# Shaping a minibinder for the ParE protein of Salegentibacter

The target is plasmid stabilization system protein ParE from Salegentibacter, or possibly one domain of it: MPKFNIIWSSTAKLELQKIHDYFKFEKKAPQAAKSIVRDILKATREITFPSQYQIEESNSKYRRIVIRNYKIIYQEENSNILILRIFDSRQSPEKLND

The starting design is a minibinder of 79 residues: MDAIIEKMLALLDTDDVSVMALVNGQQQYDQVGRDPEKIKAKLEEMIEETKGKTDRRSRRIYRSAKEQLEILEEVLASQ

Structure prediction before any mutation:
């Protein structure tokens, strides 16, 4: 098994919670909310090496996974993969330059 | 293994598990090497460290760890 730990930033955890809560409570679609969470967790847990996915175009030190309408932004930090952001892929790239 | 994560996902529907607890739990499980015996030992440690404490944080950790351990044991028994 790869030795990389996958660690979520506080920002990424909150963004996933907001995505879930939006679908479950605002859209009243709890099965969609669960399905989105499952797919995102599966994608992040399946990262087996740091360069597995494309470089994020707005900042080359980051990599991205695109799943459904979301980008998952991550980077390698030593022996860890750090999940930094999860946001709607239709959003302006300028949010990533913060 | 992955069965424990799927069980936690199912519990999102009933609000028995929050998204934050799910992410923290799966991260913890992955950090111990996705090993059921190691996550069991970690959960048992969390239970013992919070047993009998009355502050809100400790009570929440105690309940969450007990629930996760029950989920794990149910998964293991079904094999």
């Amino acid at each position: 098994m790869p030795k990389f730990n996958i660690i979520w930033s506080s920002t990424a955890k909150l963004e996933l919670q907001k995505i879930h809560d939006y679908f479950k409570f605002e859209k009243k679609a709890p099965q969609a909310a669960k399905s989105i969470v499952r797919d995102i967790l599966k994608a992040t847990r399946e990262i087996t090496f740091p360069s597995q996915y494309q470089i994020e175009e707005s900042n080359s030190k980051y990599r991205r996974i695109v799943i459904r309408n979301y980008k998952i932004i991550y980077q390698e930090e030593n022996s860890n993969i750090l999940i930094l952001r999860i946001f709607d892929s239709r959003q302006s790239p300028e949010k990533l330059n913060d | 293994m992955d069965a424990i994560i799927e069980k936690m996902l199912a519990l999102l529907d009933t609000d028995d598990v929050s998204v934050m607890a799910l992410v923290n739990g799966q991260q913890q499980y992955d950090q111990v090497g996705r090993d059921p015996e190691k996550i069991k030992a970690k959960l048992e440690e969390m239970i013992e460290e919070t047993k009998g404490k009355t502050d809100r944080r400790s009570r929440r950790i105690y309940r969450s760890a007990k629930e996760q351990l029950e989920i794990l044991e149910e998964v293991l028994a079904s094999q």

The site spans two helical stretches of the target, Lys13 to His20 and Lys34 to Arg45, along with a loop and strand running from Lys3 to Trp8. It mixes hydrophobic side chains with many positive charges, and the binder meets it mainly through helices 1 and 2.

All structures here are modelled, so read every effect on binding as a prediction rather than a measurement. Each round makes an edit to the incumbent, the best design so far.

## The rim of the interface and the scaffold behind it

Could you say whether R34L is a favourable edit for binding the target? No, it is predicted to be strongly unfavourable. Binder Arg34, in the loop after helix 2, hydrogen bonds to the backbone of target Arg45, despite their like charges. Leucine's side chain cannot make that bond, and the variant finds no reliable placement on the target. The polar contact may be worth more than relief from repulsion.

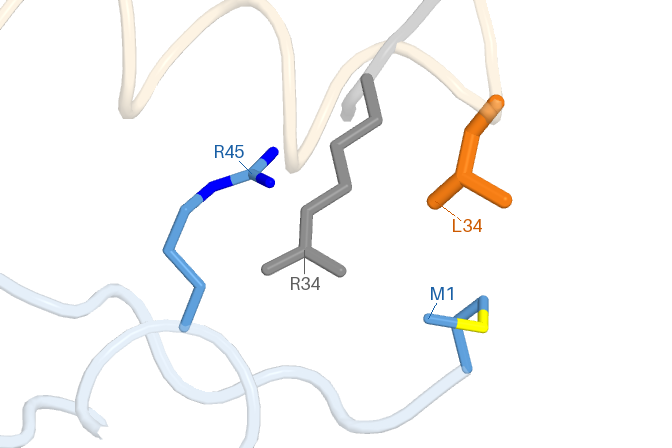
R34L overlaid on the earlier pose, with the old side chain gray, the new one orange, and target Met1 and Arg45 blue. In every panel, a dashed line is a polar contact in that particular model; the description keeps to bonds found in a majority of the models.

Is the A10E variant predicted to bind the target more strongly? No, it appears comparable, and the starting design stays. Binder Ala10, on helix 1, only grazes target Lys34. Glutamate could in principle pair with that lysine, but it makes no lasting contact with the target. An opposite charge nearby does not guarantee a salt bridge.

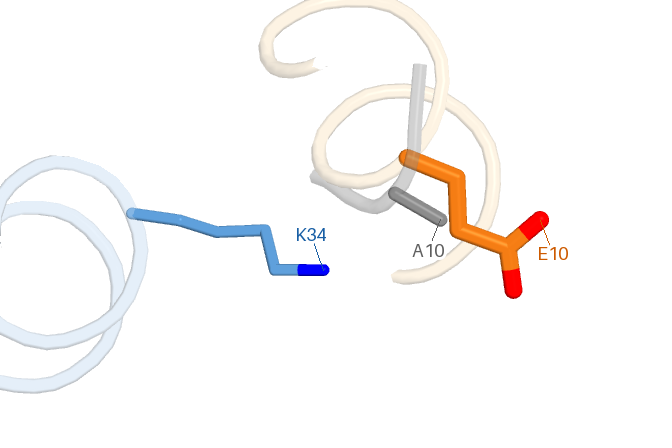
A10E beside target Lys34.

Assume I39L is introduced. Is binding predicted to drop? No, it is predicted to rise, and this variant becomes the incumbent. Binder position 39 lies on helix 3, where neither isoleucine nor leucine keeps in contact with the target.

Elsewhere, binder Ile5 comes to rest against target Arg45. Binder Met20 and Gln26 lose their packing with target Leu14 and Leu41, respectively, and binder Arg34 gives up its bond to the target Arg45 backbone. Leucine may alter how the binder's helices sit together, but the contacts alone do not explain the gain.

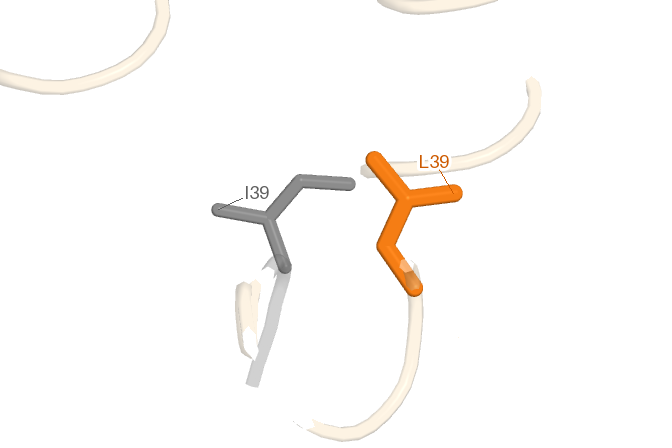
I39L, with no target residue near enough to draw.

## Helical contacts and the loop between helices 1 and 2

Would you estimate that M20I improves, impairs or maintains binding? It likely impairs it, by this prediction. Binder Met20, on helix 2, lies against target Lys13. Isoleucine keeps that contact and adds target Gln17, while binder Met1 loses its hold on target Arg45. A side chain branched close to the backbone may fit less comfortably here than flexible methionine, even though it touches another neighbour.

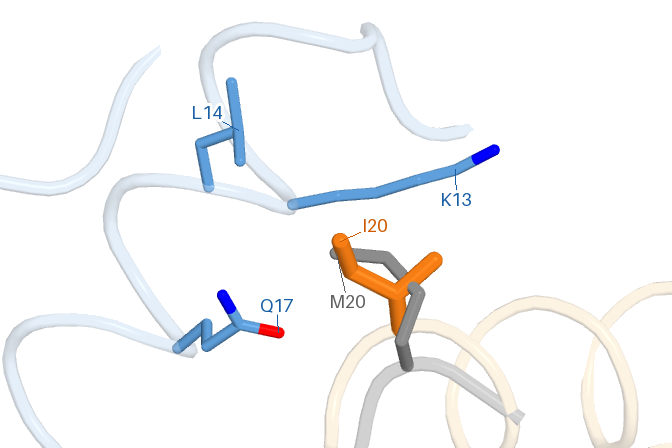
M20I among target Lys13, Leu14 and Gln17.

What is your best estimate: does D30S strengthen, weaken or preserve binding? It weakens it greatly, by the computed estimate. Binder Asp30, on helix 2, rests against target Asn5, hydrogen bonds to the backbone of target Ile6 and forms a salt bridge with target Arg45. It thus links the target's strand to one of its helices. With serine, no dependable arrangement of the complex emerges, plausibly because a short, neutral side chain cannot supply that link.

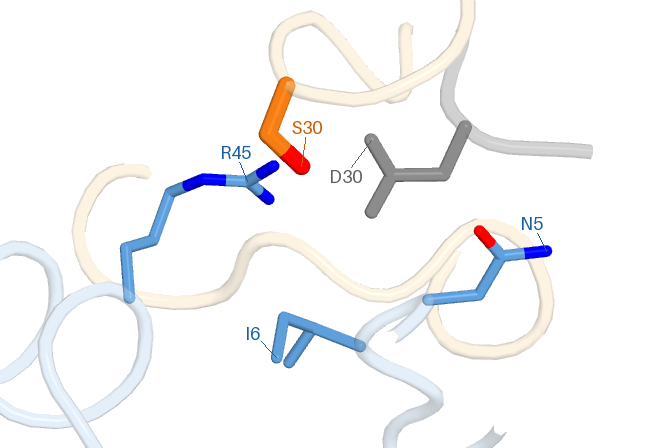
D30S overlaid on the earlier pose, with target Asn5, Ile6 and Arg45.

Would you call I5K a favourable edit for binding? No, the prediction is very unfavourable. Binder Ile5, on helix 1, packs against target Arg45, whereas lysine hardly meets it. The salt bridge from binder Asp30 to that arginine also disappears, as does the contact of binder Met1 with target Lys42. A likely reading is that the added positive charge disturbs an arginine on which several binder residues depend.

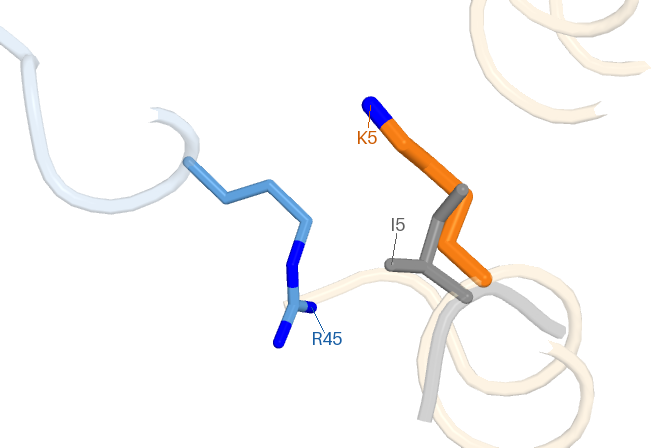
I5K next to target Arg45.

Is the D15N variant predicted to bind more strongly? No, it appears to bind more weakly. Binder Asp15, in the loop between helices 1 and 2, brushes target Lys24 and Lys34. Asparagine brushes target Lys24 and Phe25, and binder Met20 regains target Leu14. Such light contacts explain little, though removing a negative charge near lysines may cost some longer-range attraction.

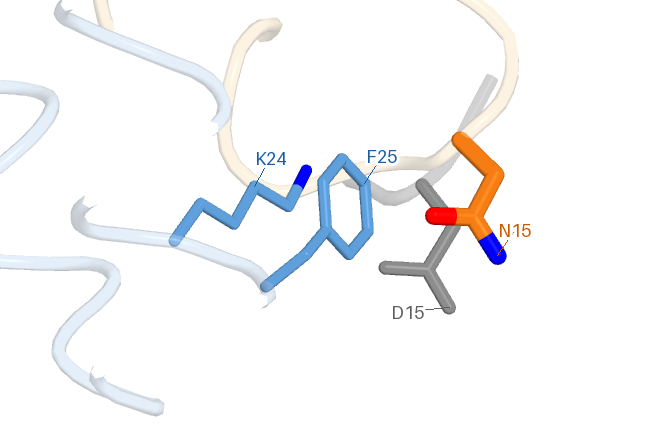
D15N with target Lys24 and Phe25, the old binder overlaid on the new pose.

## The loop after helix 2

Suppose R34W is introduced. Is binding predicted to drop? Yes, it is predicted to drop sharply. In the incumbent, which still carries only I39L, binder Arg34 hydrogen bonds to target Asn5 and to the backbone of target Phe4. Tryptophan makes neither bond and merely skims target Arg45.

Binder Met20 and Gln26 pick up packing with target Leu14 and Arg45, respectively, while binder Met1 loses target Lys42. The added packing apparently cannot replace what arginine's long, polar side chain provides.

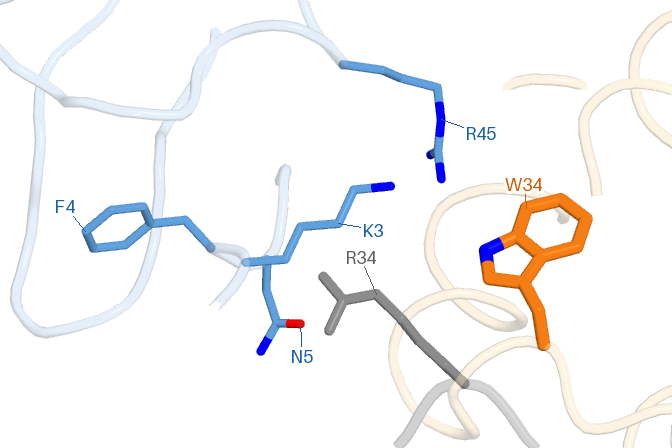
R34W with target Lys3, Phe4, Asn5 and Arg45.

Does R34E improve, impair or maintain binding, in your estimation? The modelling says it likely impairs it. Glutamate at binder position 34 forms a salt bridge with target Lys3 and removes the like-charge pairing with target Arg45. Both sound helpful, but the hydrogen bonds to target Phe4 and Asn5 are gone, and they seem to be worth more.

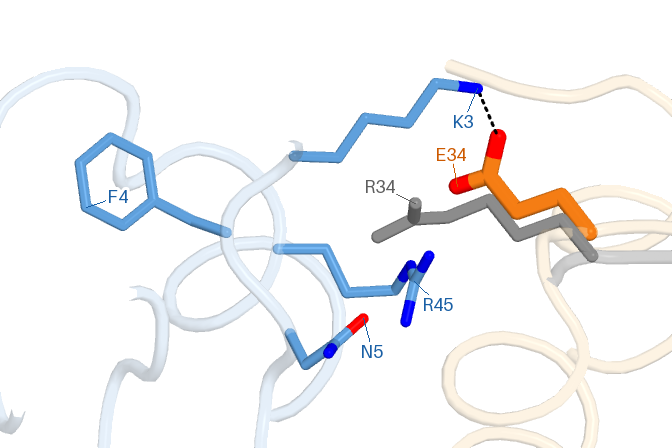
R34E near target Lys3, Phe4, Asn5 and Arg45.

Could you judge whether R34Q strengthens, weakens or preserves binding? It weakens it markedly, by this prediction. Glutamine can donate hydrogen bonds, but it is shorter than arginine and reproduces neither bond to target Phe4 and Asn5, making only glancing contact with target Arg45. Polarity alone seems insufficient. Glutamate's salt bridge may explain why that similarly sized replacement suffers less.

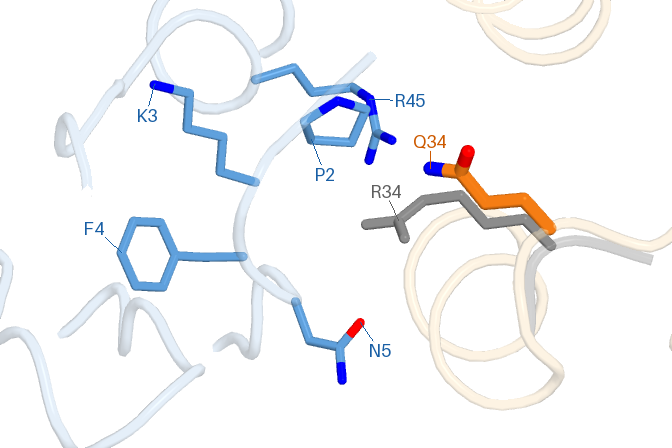
R34Q with target Pro2, Lys3, Phe4, Asn5 and Arg45.

## The binder's helices along the target's strand and helices

Could you say whether Q31L is favourable for binding? Yes, it is predicted to be favourable, and it joins I39L in the incumbent. Binder Gln31, on helix 2, has only faint contact with target Asn5 and Ile7. Leucine settles against that isoleucine. The gain probably comes from giving a hydrophobic side chain on the target's strand a partner of its own kind.

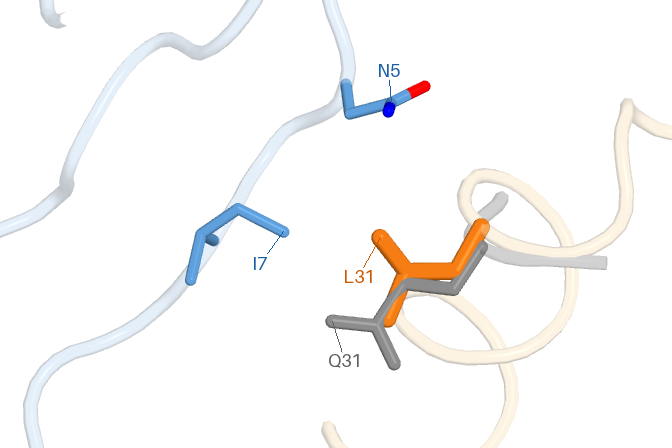
Q31L beside target Asn5 and Ile7.

Is the D30Q variant predicted to bind more strongly than this new incumbent? No, it appears to bind far more weakly. Binder Asp30 still engages target Asn5, the Ile6 backbone and Arg45, whereas the glutamine variant cannot be placed with any certainty. Both a shorter and a longer neutral residue fare badly here, suggesting a need for aspartate's charge, perhaps together with its particular reach.

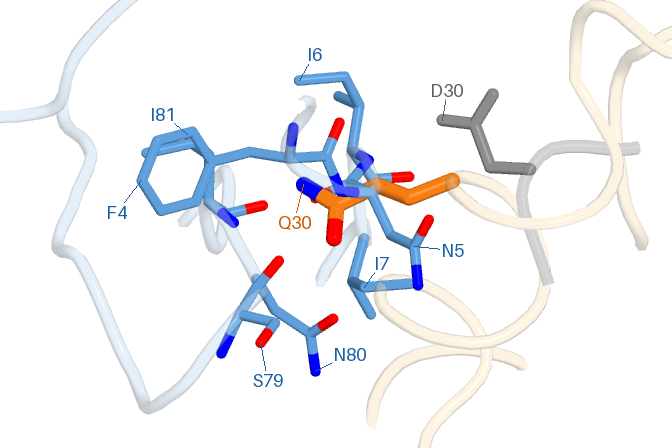
D30Q overlaid on the earlier pose, with target Phe4 to Ile7 and Ser79 to Ile81.

Assume M20I is introduced again, now alongside binder Leu31. Is binding predicted to drop? Yes, and steeply. In this incumbent, binder Met20 lies against both Lys13 and Leu14 of the target, and the isoleucine variant has no convincing bound arrangement. Both rounds with this edit suggest that methionine's length and flexibility suit the patch, though its contact with target Leu14 is only a possible reason for the larger penalty here.

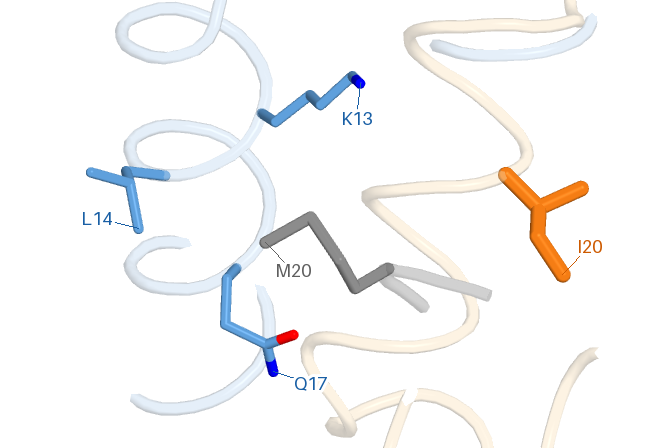
M20I overlaid on the earlier pose, with target Lys13, Leu14 and Gln17.

Would you expect Q26M to improve, impair or maintain binding? It likely impairs it, according to the prediction. Binder Gln26, on helix 2, lightly touches target Leu41 and Arg45. Methionine packs more fully against that arginine, while binder Arg34 loses its packing with target Lys3. A polar residue may better suit these charged surroundings, but the contacts leave the cause uncertain.

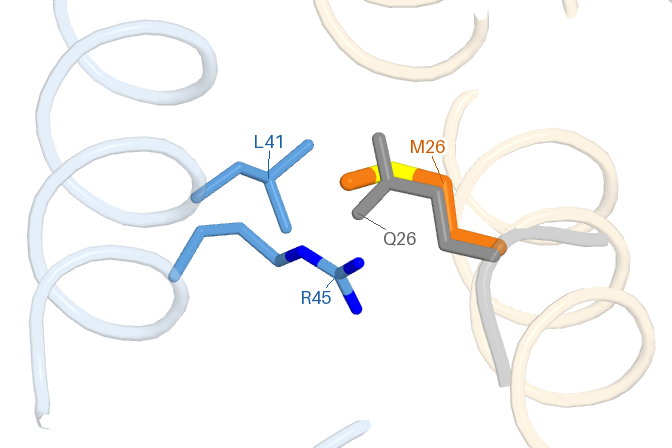
Q26M with target Leu41 and Arg45.

What is your best estimate for L11K: is binding strengthened, weakened or preserved? It is much weakened, by the computed estimate. Neither leucine nor lysine at binder position 11, on helix 1, holds a contact with the target, yet the neighbours change partners.

Binder Leu9 moves from target Leu41 to target Val37 and Arg38. That arginine loses its packing with binder Leu12 and trades its salt bridge with binder Asp13 for one with binder Glu6. This partly restores the starting design's contacts, and suggests that binder Leu11 helps set how helix 1 lies on the target.

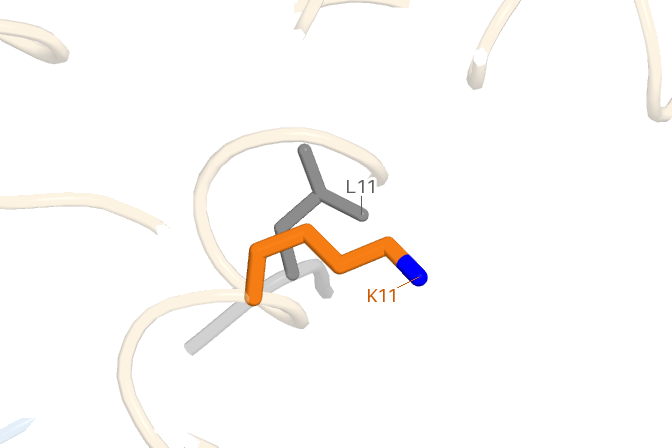
L11K, with the old binder overlaid on the new pose and no target residue near enough to draw.

Would you say L31M is a favourable edit for binding? It is predicted to be neutral, neither helpful nor harmful, so the incumbent keeps Leu31. Methionine rests against target Ile7 just as leucine does. This binder position seems to ask for hydrophobic contact while allowing some freedom of shape.

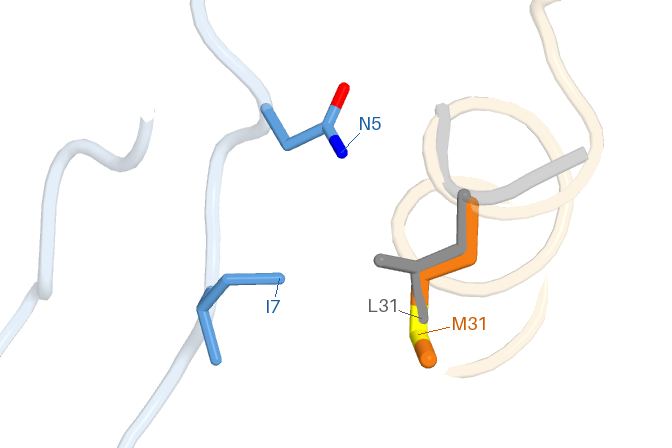
L31M beside target Asn5 and Ile7.

## The interface as a whole

The best design carries I39L/Q31L and is predicted to bind far better than the start, with a confidently modelled interface: MDAIIEKMLALLDTDDVSVMALVNGQQQYDLVGRDPEKLKAKLEEMIEETKGKTDRRSRRIYRSAKEQLEILEEVLASQ

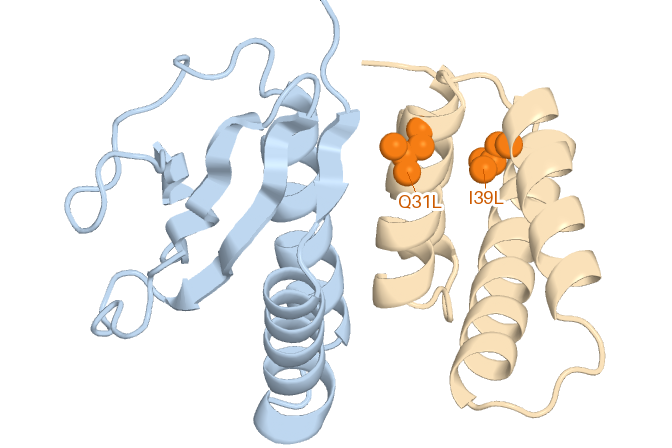
The whole final complex, with the target pale blue, the binder pale orange and the side chains changed by I39L/Q31L as orange spheres.

What does this target want from a binder? The predictions favour hydrophobic packing bordered by well-placed polar groups. Binder Leu9, Leu12, Val19, Leu22 and Val23 cover a surface that includes target Trp8, Leu16, Val37 and Leu41. Binder Asp13 pairs with target Arg38, while binder Asn24 and Gln27 hydrogen bond to target Lys13 and the Trp8 backbone, respectively. These roles come from the modelled structure alone, since no round edits those positions.

Among the binder positions tested, the predictions favour aspartate at 30 to link the target's strand with its Arg45, and arginine at 34 to reach the target's backbone. They favour hydrophobic contact from isoleucine at 5, methionine at 20, and leucine or methionine at 31. Aspartate at 15 and glutamine at 26 are preferred despite their light contacts, as are leucines at 11 and 39, which seem to act indirectly.

They argue against neutralizing binder Asp15 or Asp30, placing lysine at binder positions 5 or 11, and trading an established polar contact for bulk or a new salt bridge.